Nanobody variants against UPF0250 protein Q7C_1169

The binder covers a surface of UPF0250 protein Q7C_1169 made of several strands, one side of a helix, part of the N-terminal loop and the C-terminus. Leucines and tyrosines form a hydrophobic patch there, while the strands also present basic side chains. All structures and binding outcomes here are predictions from a computational model, and none has been measured in an assay.

Target sequence: MTTPEQPDTLLEFPCQYPVKVMGESHADFSDLVVKIIRRHADDVSDNAVRTRQSSGGKYSSVTVTITATSKAQLDAIYQDLTAEPRVKYAL

Starting nanobody (VHH): QWQLVESGGGLVQAGGSLRLSCTASGFSVYKYVMGWYRQTAGNEREWVAFINMLGYINYADSVKGRFTISRDNAKNTVYLQMNSLKPEDTAVYYCAAEDPWRDEISWGQGTPVTVSS

Structure prediction before any mutation:
């Protein structure tokens, strides 16, 4: 079994990284996503957040652009996002 | 310019397997969210699987444990290994490259998959 902690990443840090998250549409979904990401990324501005709704309206996507400082930071963010029951997918 | 070319579709018996390939040109697959979608007649495309720039993978619930997405950066190709196929998996399968900076998706032409009972 291969884990994501050893993928071949070609990213160079620091870099701008668009973390995109899908979940069921609720008014507070973007706030939830931002709260989780801020556990590991201190300087997420309100201007860094973009929300879209799926066709049909059942799902929303939230994209939070961060300055990623390491692979370990991104791994921690994705671990927390995928552990959250309201998050359907983290892209 | 940007092209996505799917191959590997066809007719297969239920319980069988197929491997779909998607070869990209004009861009590098590791720089984008690469995925597979499928569409049945009269319905919207539904996502099936994706692999992102970090190598994180997700599957739709309906295919977990049966389908595997993978990426070969040297061949600029993404694969979908489909095992334990069911008639419900019958669809046209599309390769997709998503640019998360612009929420734009580039699509291939699609490869038909028919699973007979």
């Amino acid at each position: 079994m291969t884990t994501p902690e050893q993928p071949d990443t070609l990213l160079e840090f620091p870099c701008q990284y668009p973390v995109k998250v899908m979940g069921e549409s609720h008014a507070d979904f973007s706030d939830l996503v931002v709260k989780i990401i801020r556990r590991h990324a201190d300087d997420v501005s309100d201007n860094a957040v973009r929300t879209r709704q799926s066709s049909g309206g059942k799902y929303s996507s939230v994209t939070v652009t961060i300055t990623a400082t390491s692979k370990a930071q991104l791994d921690a963010i994705y671990q927390d996002l995928t552990a959250e029951p309201r998050v359907k997918y983290a892209l | 310019q940007w092209q996505l070319v799917e191959s590997g579709g066809g007719l297969v018996q239920a319980g069988g397997s197929l491997r779909l390939s998607c070869t990209a040109s004009g861009f590098s697959v590791y720089k984008y969210v690469m995925g597979w979608y499928r569409q049945t007649a009269g319905n919207e495309r539904e996502w099936v699987a994706f692999i992102n720039m970090l190598g994180y993978i997700n599957y739709a619930d309906s295919v977990k444990g049966r389908f595997t997405i993978s990426r070969d950066n040297a061949k600029n190709t993404v694969y979908l290994q489909m095992n334990s196929l069911k008639p419900e998996d019958t669809a046209v399968y599309y390769c997709a490259a998503e640019d998360p900076w612009r929420d734009e998706i580039s699509w291939g032409q699609g490869t038909p998959v028919t699973v007979s009972s």

Numbering is sequential along each chain and follows no antibody scheme. At the start, binder Tyr30 in CDR1 rests on target Leu10. CDR2 covers the hydrophobic patch of target Tyr17, Leu74, Tyr78, Tyr89 and Leu91. CDR3 lies over target Pro18 and forms salt bridges with target Lys20, Arg50 and Arg52. Each trial mutates the best design so far, the incumbent, and is compared with it.

Trial 1 puts aspartate in place of Asn52 and leucine in place of Tyr56, both in CDR2, and scores far below the incumbent. Asn52 had rested on target Leu91, while Tyr56 lay against target Asp75 and Tyr78 and hydrogen-bonded to the former. The model cannot place this variant reliably, so its contacts are unknown. Either a charge beside a leucine or the missing hydroxyl could be responsible.

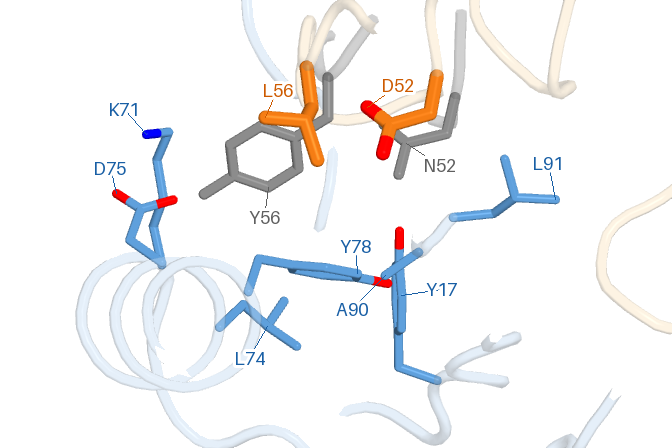
Leucine in place of Tyr56 and aspartate in place of Asn52, with old side chains gray, new ones orange, and target residues including Asp75, Tyr78 and Leu91 blue. Here and below, any dashes link polar atoms that lie close in one sampled model; the text follows the consensus of the predictions, so the two can differ.

Trial 2 has glycine in place of Tyr30 and proline in place of Tyr56. The modelled interaction gets weaker. Gly30 only grazes target Leu10, and Pro56 keeps none of the tyrosine's hold on the helix. Two aromatic contacts go at once, so their costs cannot be separated.

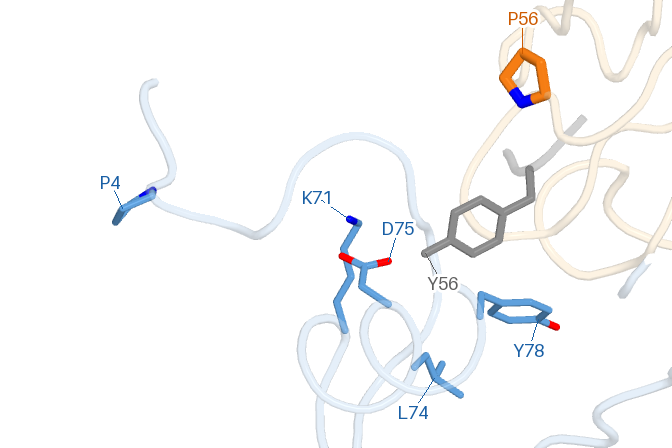
Proline in place of Tyr56, with target Leu74, Asp75 and Tyr78.

In trial 3, tyrosine in place of Phe50 in CDR2 and glycine in place of Arg102 in CDR3 leave the ranking about level. Tyr50 keeps the contact with target Leu91 but drops that with target Tyr89. Arg102 only brushed target Arg50, so glycine presumably has little to lose. The starting design remains the incumbent.

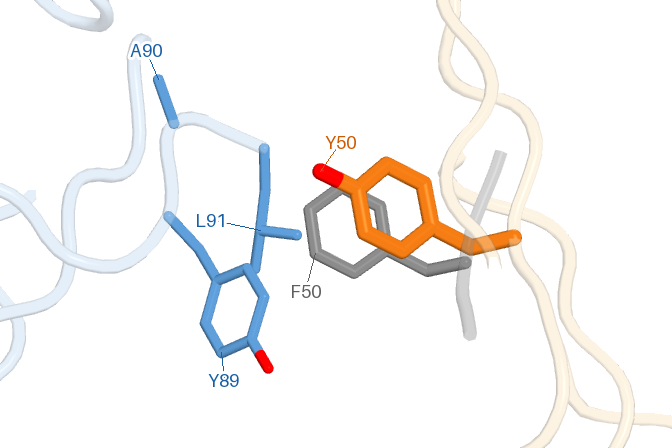
Tyrosine in place of Phe50, with target Tyr89, Ala90 and Leu91.

Trial 4, leucine in place of Pro100 in CDR3, ranks higher and becomes the incumbent. Like proline, leucine sits on target Pro18 and makes a backbone hydrogen bond to target Arg50, but it also reaches target Lys20. The longer side chain probably gains by covering the hydrocarbon stem of that lysine.

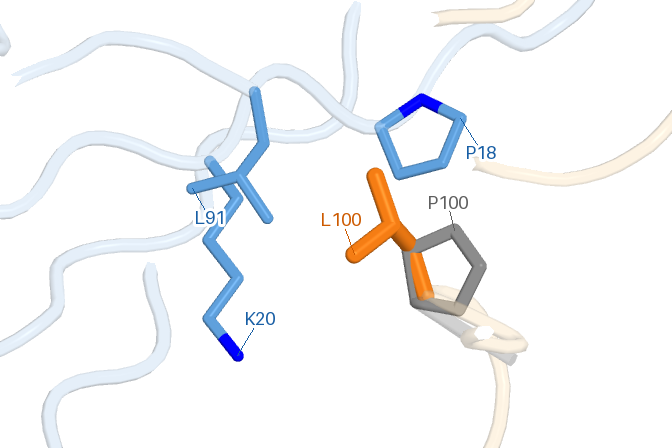
Leucine in place of Pro100, with target Pro18, Lys20 and Leu91.

Trial 5 puts leucine in place of Ile57 in CDR2, and the predicted effect is neutral. Neither isomer makes a lasting contact with the target, and the incumbent is unchanged.

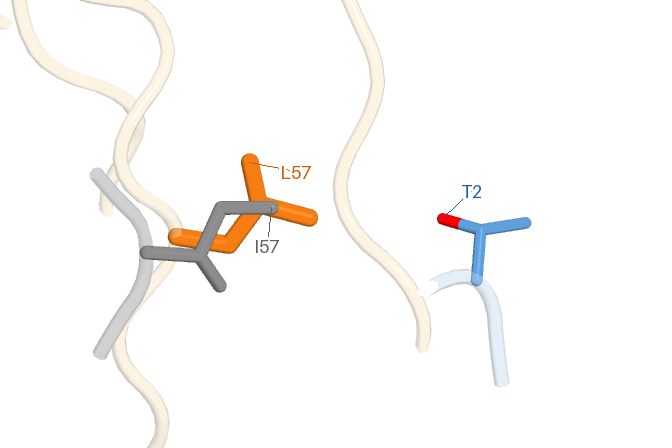
Leucine in place of Ile57, with target Thr2.

Trial 6 combines leucine in place of Ile57 with histidine in place of Trp101 in CDR3. It scores above the incumbent, and both mutations are carried forward. Leu57 now skims target Thr3, Pro4 and Glu5. His101 keeps the tryptophan's contacts with target Gln16 and Pro18 but gives up target Thr65. Since Leu57 alone was neutral, histidine is the likelier source of the gain, though the contacts do not explain why.

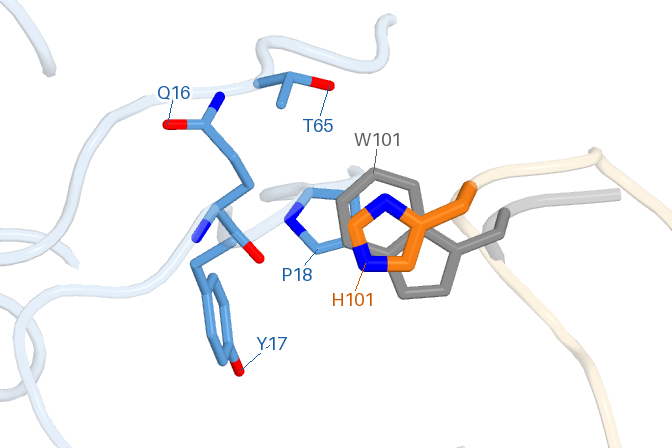
Histidine in place of Trp101, with target Gln16, Pro18 and Thr65.

With asparagine in place of Leu57 and methionine in place of Tyr59, both in CDR2, trial 7 scores about the same as the incumbent and is not adopted. Asn57 trades glancing contacts for a hydrogen bond to target Thr2, position 59 has no steady partner in either form, and binder Leu100 loses a contact with target Leu91. A bond to a probably mobile chain end may be worth little.

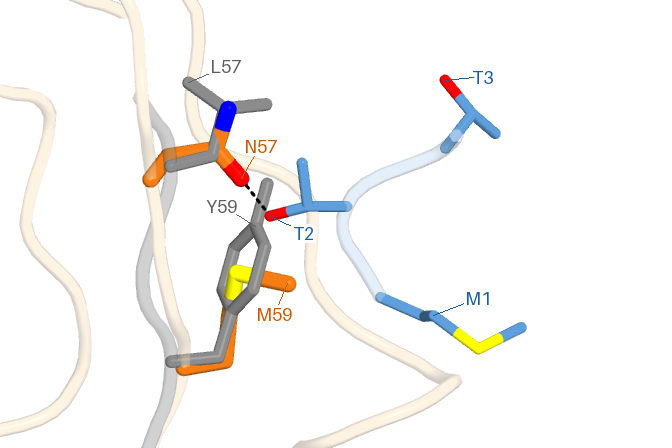
Asparagine in place of Leu57 and methionine in place of Tyr59, with target Met1, Thr2 and Thr3.

Trial 8 carries isoleucine in place of Tyr30 and tyrosine in place of His101, and is less likely to bind, by the model. Ile30 still meets target Leu10. Tyr101 stays on target Pro18 and exchanges packing against target Gln16 for a hydrogen bond to its backbone. Binder Glu44 gains a bond to target Ser55, but binder Leu100 loses its bond to target Arg50 and binder Asn73 leaves target Leu10. Either mutation could lie behind these shifts.

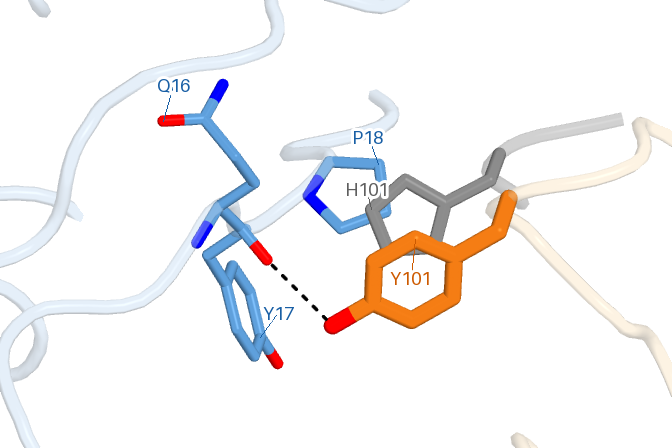
Tyrosine in place of His101, with target Gln16, Tyr17 and Pro18.

Trial 9 puts lysine in place of Met53 and glutamine in place of Leu57, both in CDR2. The predicted effect is negative. Met53 lay against target Leu11 and Tyr17, with a backbone hydrogen bond to target Thr9, and lysine keeps only the tyrosine contact. Gln57 has no steady partner, and binder Asn73 again leaves target Leu10. Lysine plausibly suits this nonpolar spot poorly, although it is not tested alone.

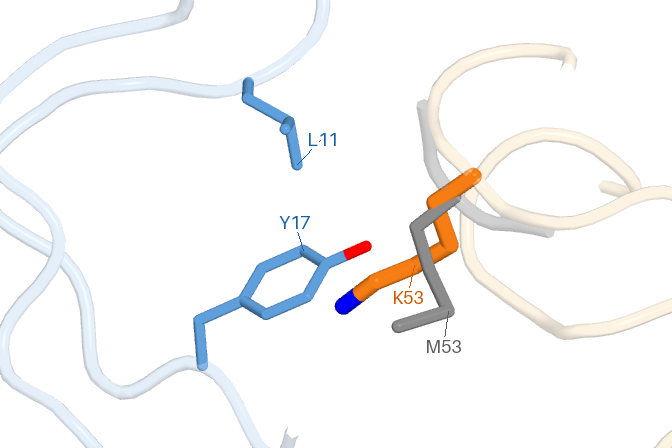
Lysine in place of Met53, with target Leu11 and Tyr17.

Trial 10 has serine in place of Lys31 in CDR1 and isoleucine in place of Leu100. The modelled interaction gets stronger, making this the incumbent. Position 31 has no lasting contact before or after. Ile100 keeps target Pro18, Lys20 and Arg50 but releases target Leu91. Binder Tyr30 now lies against target Pro7 and Thr9 and hydrogen-bonds to the proline's backbone. That grip may outweigh two losses, the contact of binder Asn73 with target Leu10 and the salt bridge of binder Asp103 with target Lys20. Neither mutation can be credited alone.

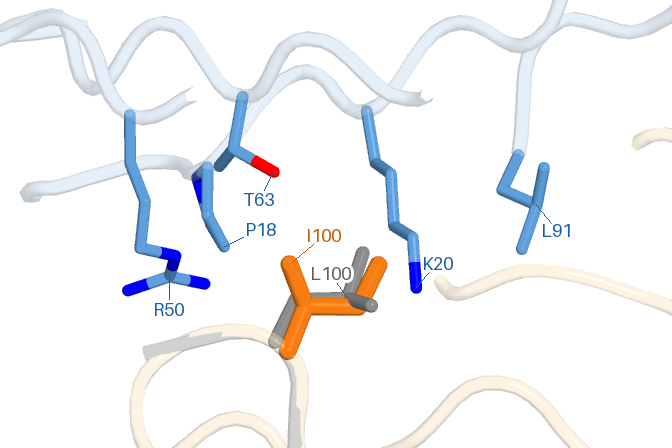
Isoleucine in place of Leu100, with target Pro18, Lys20, Arg50 and Leu91.

Trial 11, with glycine in place of Asn52 and phenylalanine in place of Tyr56, ranks much lower. Gly52 loses target Leu91, which binder Ile100 picks up. Phe56 still lies against target Asp75 and Tyr78 but has no hydroxyl to offer the aspartate, and binder His101 comes away from target Gln16. The missing hydrogen bond is one candidate cause, and a loop loosened by glycine is another.

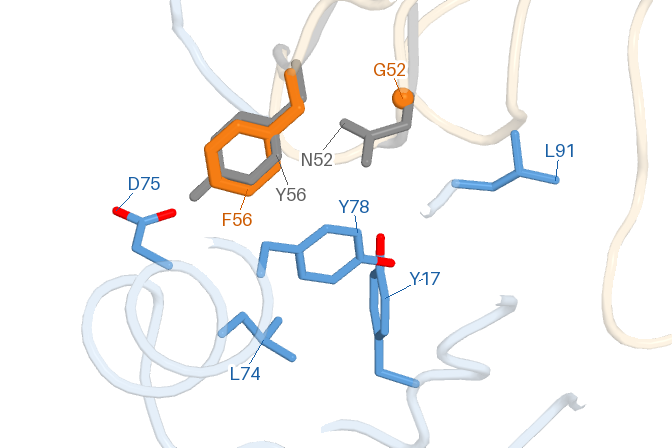
Phenylalanine in place of Tyr56 and glycine in place of Asn52, with target Asp75, Tyr78 and Leu91.

In trial 12, isoleucine in place of Tyr30 and methionine in place of Tyr56 have a strongly negative predicted effect. Of the tyrosine's loop contacts, Ile30 retains only target Leu10. Met56 holds target Tyr78 but loses target Asp75, and binder His101 loses its bond to target Gln16. Both replacements offer hydrophobic surface, but neither can donate the hydrogen bond that tyrosine did.

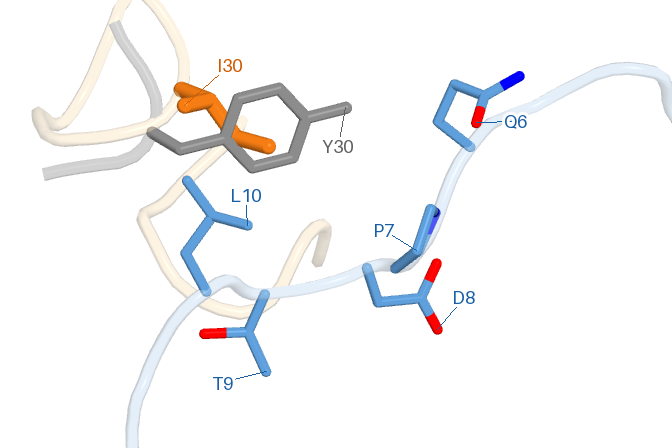
Isoleucine in place of Tyr30, with target Pro7, Thr9 and Leu10.

Trial 13 tests isoleucine in place of Tyr30 alone and scores far below the incumbent. Again only target Leu10 remains in contact with this position. Hydrogen bonds also disappear between binder Gly55 and Arg71 and target Asp8, and between binder Asn73 and target Gln6. The tyrosine appears to hold the N-terminal loop where other binder residues can reach it. This mutation could account for trial 12 by itself, leaving the cost of Met56 unknown.

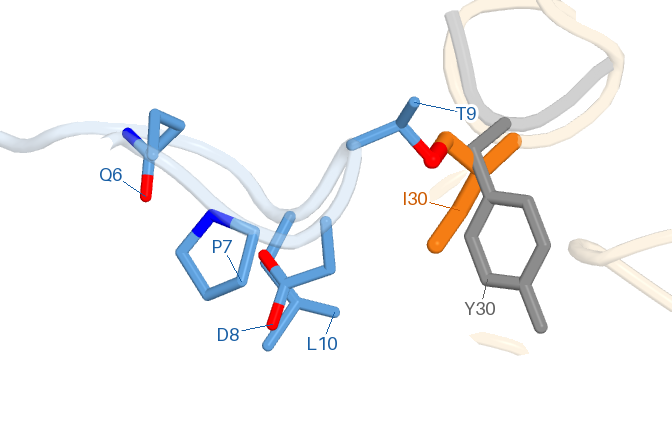
Isoleucine in place of Tyr30, with the target stretch from Gln6 to Leu10.

Trial 14 puts serine in place of Tyr30 and tryptophan in place of Tyr56, and ranks lower. Trp56 preserves the tyrosine's contacts, including the bond to target Asp75, and adds target Met1, Thr2, Pro4, Gln79 and Thr82. Binder Asn58 also gains a bond to target Ala90. Ser30, however, keeps only target Leu10, and binder Leu54, Gly55 and Asn73 lose contacts along the same loop. The wider reach of tryptophan apparently fails to make up for this.

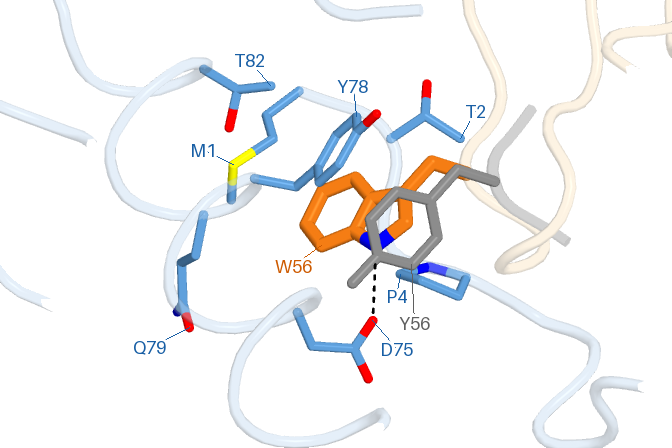
Tryptophan in place of Tyr56, with target Pro4, Asp75, Tyr78, Gln79 and Thr82.

With glycine in place of Phe50 and isoleucine in place of Leu54, both in CDR2, the modelled interaction gets weaker in trial 15. Gly50 cannot reach target Leu91. Ile54 keeps target Leu74 and Tyr78 but exchanges target Leu11 and Tyr17 for Thr9 and Lys71. Binder Asn52 and Asp72 gain hydrogen bonds, while binder Tyr56 and His101 lose theirs to target Asp75 and Gln16. The missing ring or the altered branching may reseat CDR2.

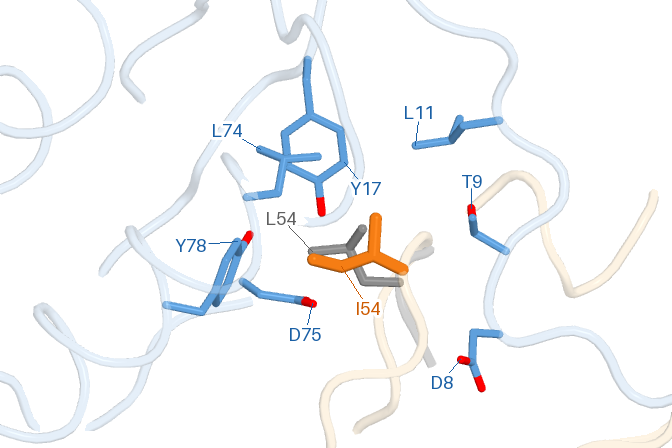
Isoleucine in place of Leu54, with target Thr9, Leu11, Tyr17, Leu74 and Tyr78.

Trial 16, tyrosine in place of Met53, is much less likely to bind, by the model. Like lysine earlier, tyrosine keeps target Tyr17 but loses target Leu11 and the bond to target Thr9. Binder Tyr30 also lets go of target Pro7, and binder Leu54 of target Tyr17. Together, the two variants suggest that this spot suits a side chain that is both flexible and nonpolar.

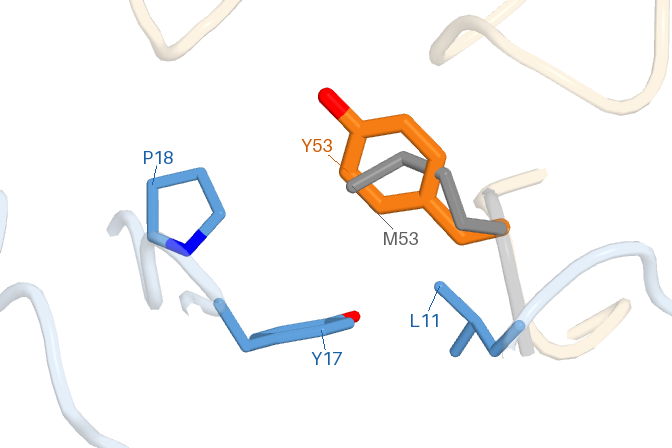
Tyrosine in place of Met53, with target Leu11, Tyr17 and Pro18.

Trial 17 combines tryptophan in place of Phe50 with alanine in place of Asp103 in CDR3, and scores below the incumbent. Trp50 keeps target Leu91 and adds target Tyr89, while binder Leu54 loses target Leu11. Alanine gives up the salt bridge to target Arg52 and merely grazes it and target Arg50. The lost charge pair is a plausible cause, but the larger ring may contribute.

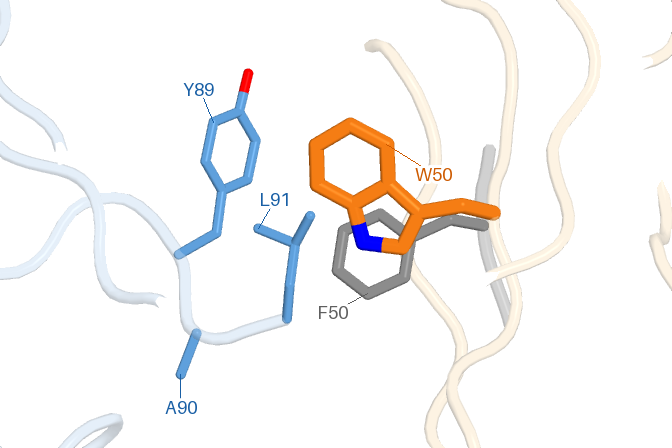
Tryptophan in place of Phe50, with target Tyr89, Ala90 and Leu91.

Trial 18 has glycine in place of Tyr30 and tryptophan in place of His101. The modelled interaction gets much weaker. Gly30 hardly reaches target Leu10, and binder Gly55 and Asn73 lose their bonds to the loop. Trp101 adds target Tyr17 and Thr65 but lacks the histidine's hydrogen bonds to target Gln16 and Arg50, while binder Asp103 regains its salt bridge to target Lys20. The loop losses resemble trial 13, though both mutations may count.

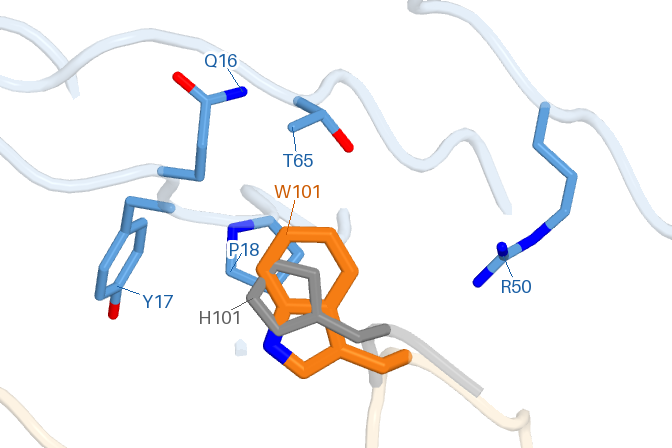
Tryptophan in place of His101, with target Gln16, Tyr17, Pro18, Arg50 and Thr65.

Trial 19 puts glutamate in place of Ile100 and ranks far lower. Glutamate keeps the isoleucine's contacts and adds a salt bridge to target Lys20, yet binder Tyr30 loses target Pro7 and binder Asn73 loses its bond to target Gln6. Stripping water from a carboxylate beside target Pro18 may cost more than the bridge returns. The local contacts do not explain the losses at the loop.

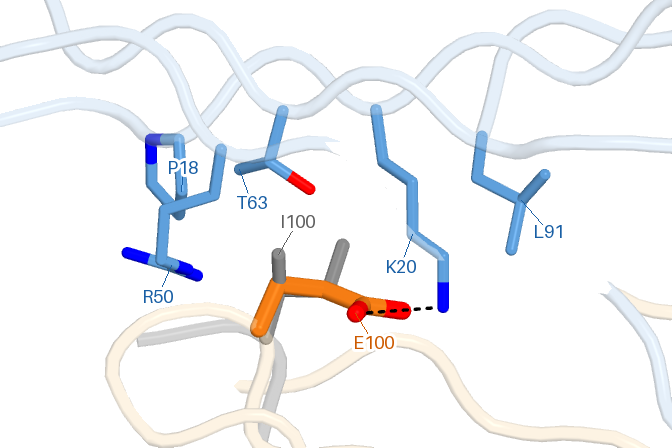
Glutamate in place of Ile100, with target Pro18, Lys20 and Arg50.

The best design overall is the variant from trial 10, which scores far above the start and has a confidently predicted interface. It carries serine in place of Lys31, leucine in place of Ile57, isoleucine in place of Pro100 and histidine in place of Trp101.

Final nanobody: QWQLVESGGGLVQAGGSLRLSCTASGFSVYSYVMGWYRQTAGNEREWVAFINMLGYLNYADSVKGRFTISRDNAKNTVYLQMNSLKPEDTAVYYCAAEDIHRDEISWGQGTPVTVSS

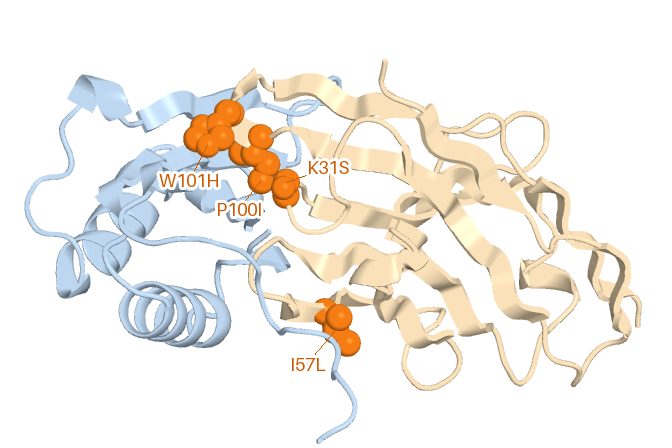
The whole final complex, with the target pale blue, the binder pale orange and the side chains that differ from the start as orange spheres.

Against this target, the predictions favor a binder that holds the N-terminal loop along with the helix and strands. Binder position 30 is best served by tyrosine, which lies along the loop and hydrogen-bonds to the backbone of target Pro7. Binder Gly55 and framework residues Arg71 and Asn73 add bonds to the same loop. On the hydrophobic patch, the predictions favor flexible, nonpolar methionine at binder position 53. They also support keeping binder Leu54 against target Leu11, Tyr17, Leu74 and Tyr78, binder Tyr56 bonded to target Asp75, and binder Asn52 and an aromatic residue at 50 against target Leu91, although these positions change only alongside other mutations.

In CDR3, the predictions favor a branched aliphatic side chain at 100 over target Pro18 and Lys20, and probably histidine rather than tryptophan at 101. The best design also retains acidic residues at 98 and 103, paired with target Lys20 and Arg52. By the model, the clearest things to avoid are giving up the tyrosine at 30, a bulky ring at 53 and a negative charge at 100, even when that charge forms a salt bridge.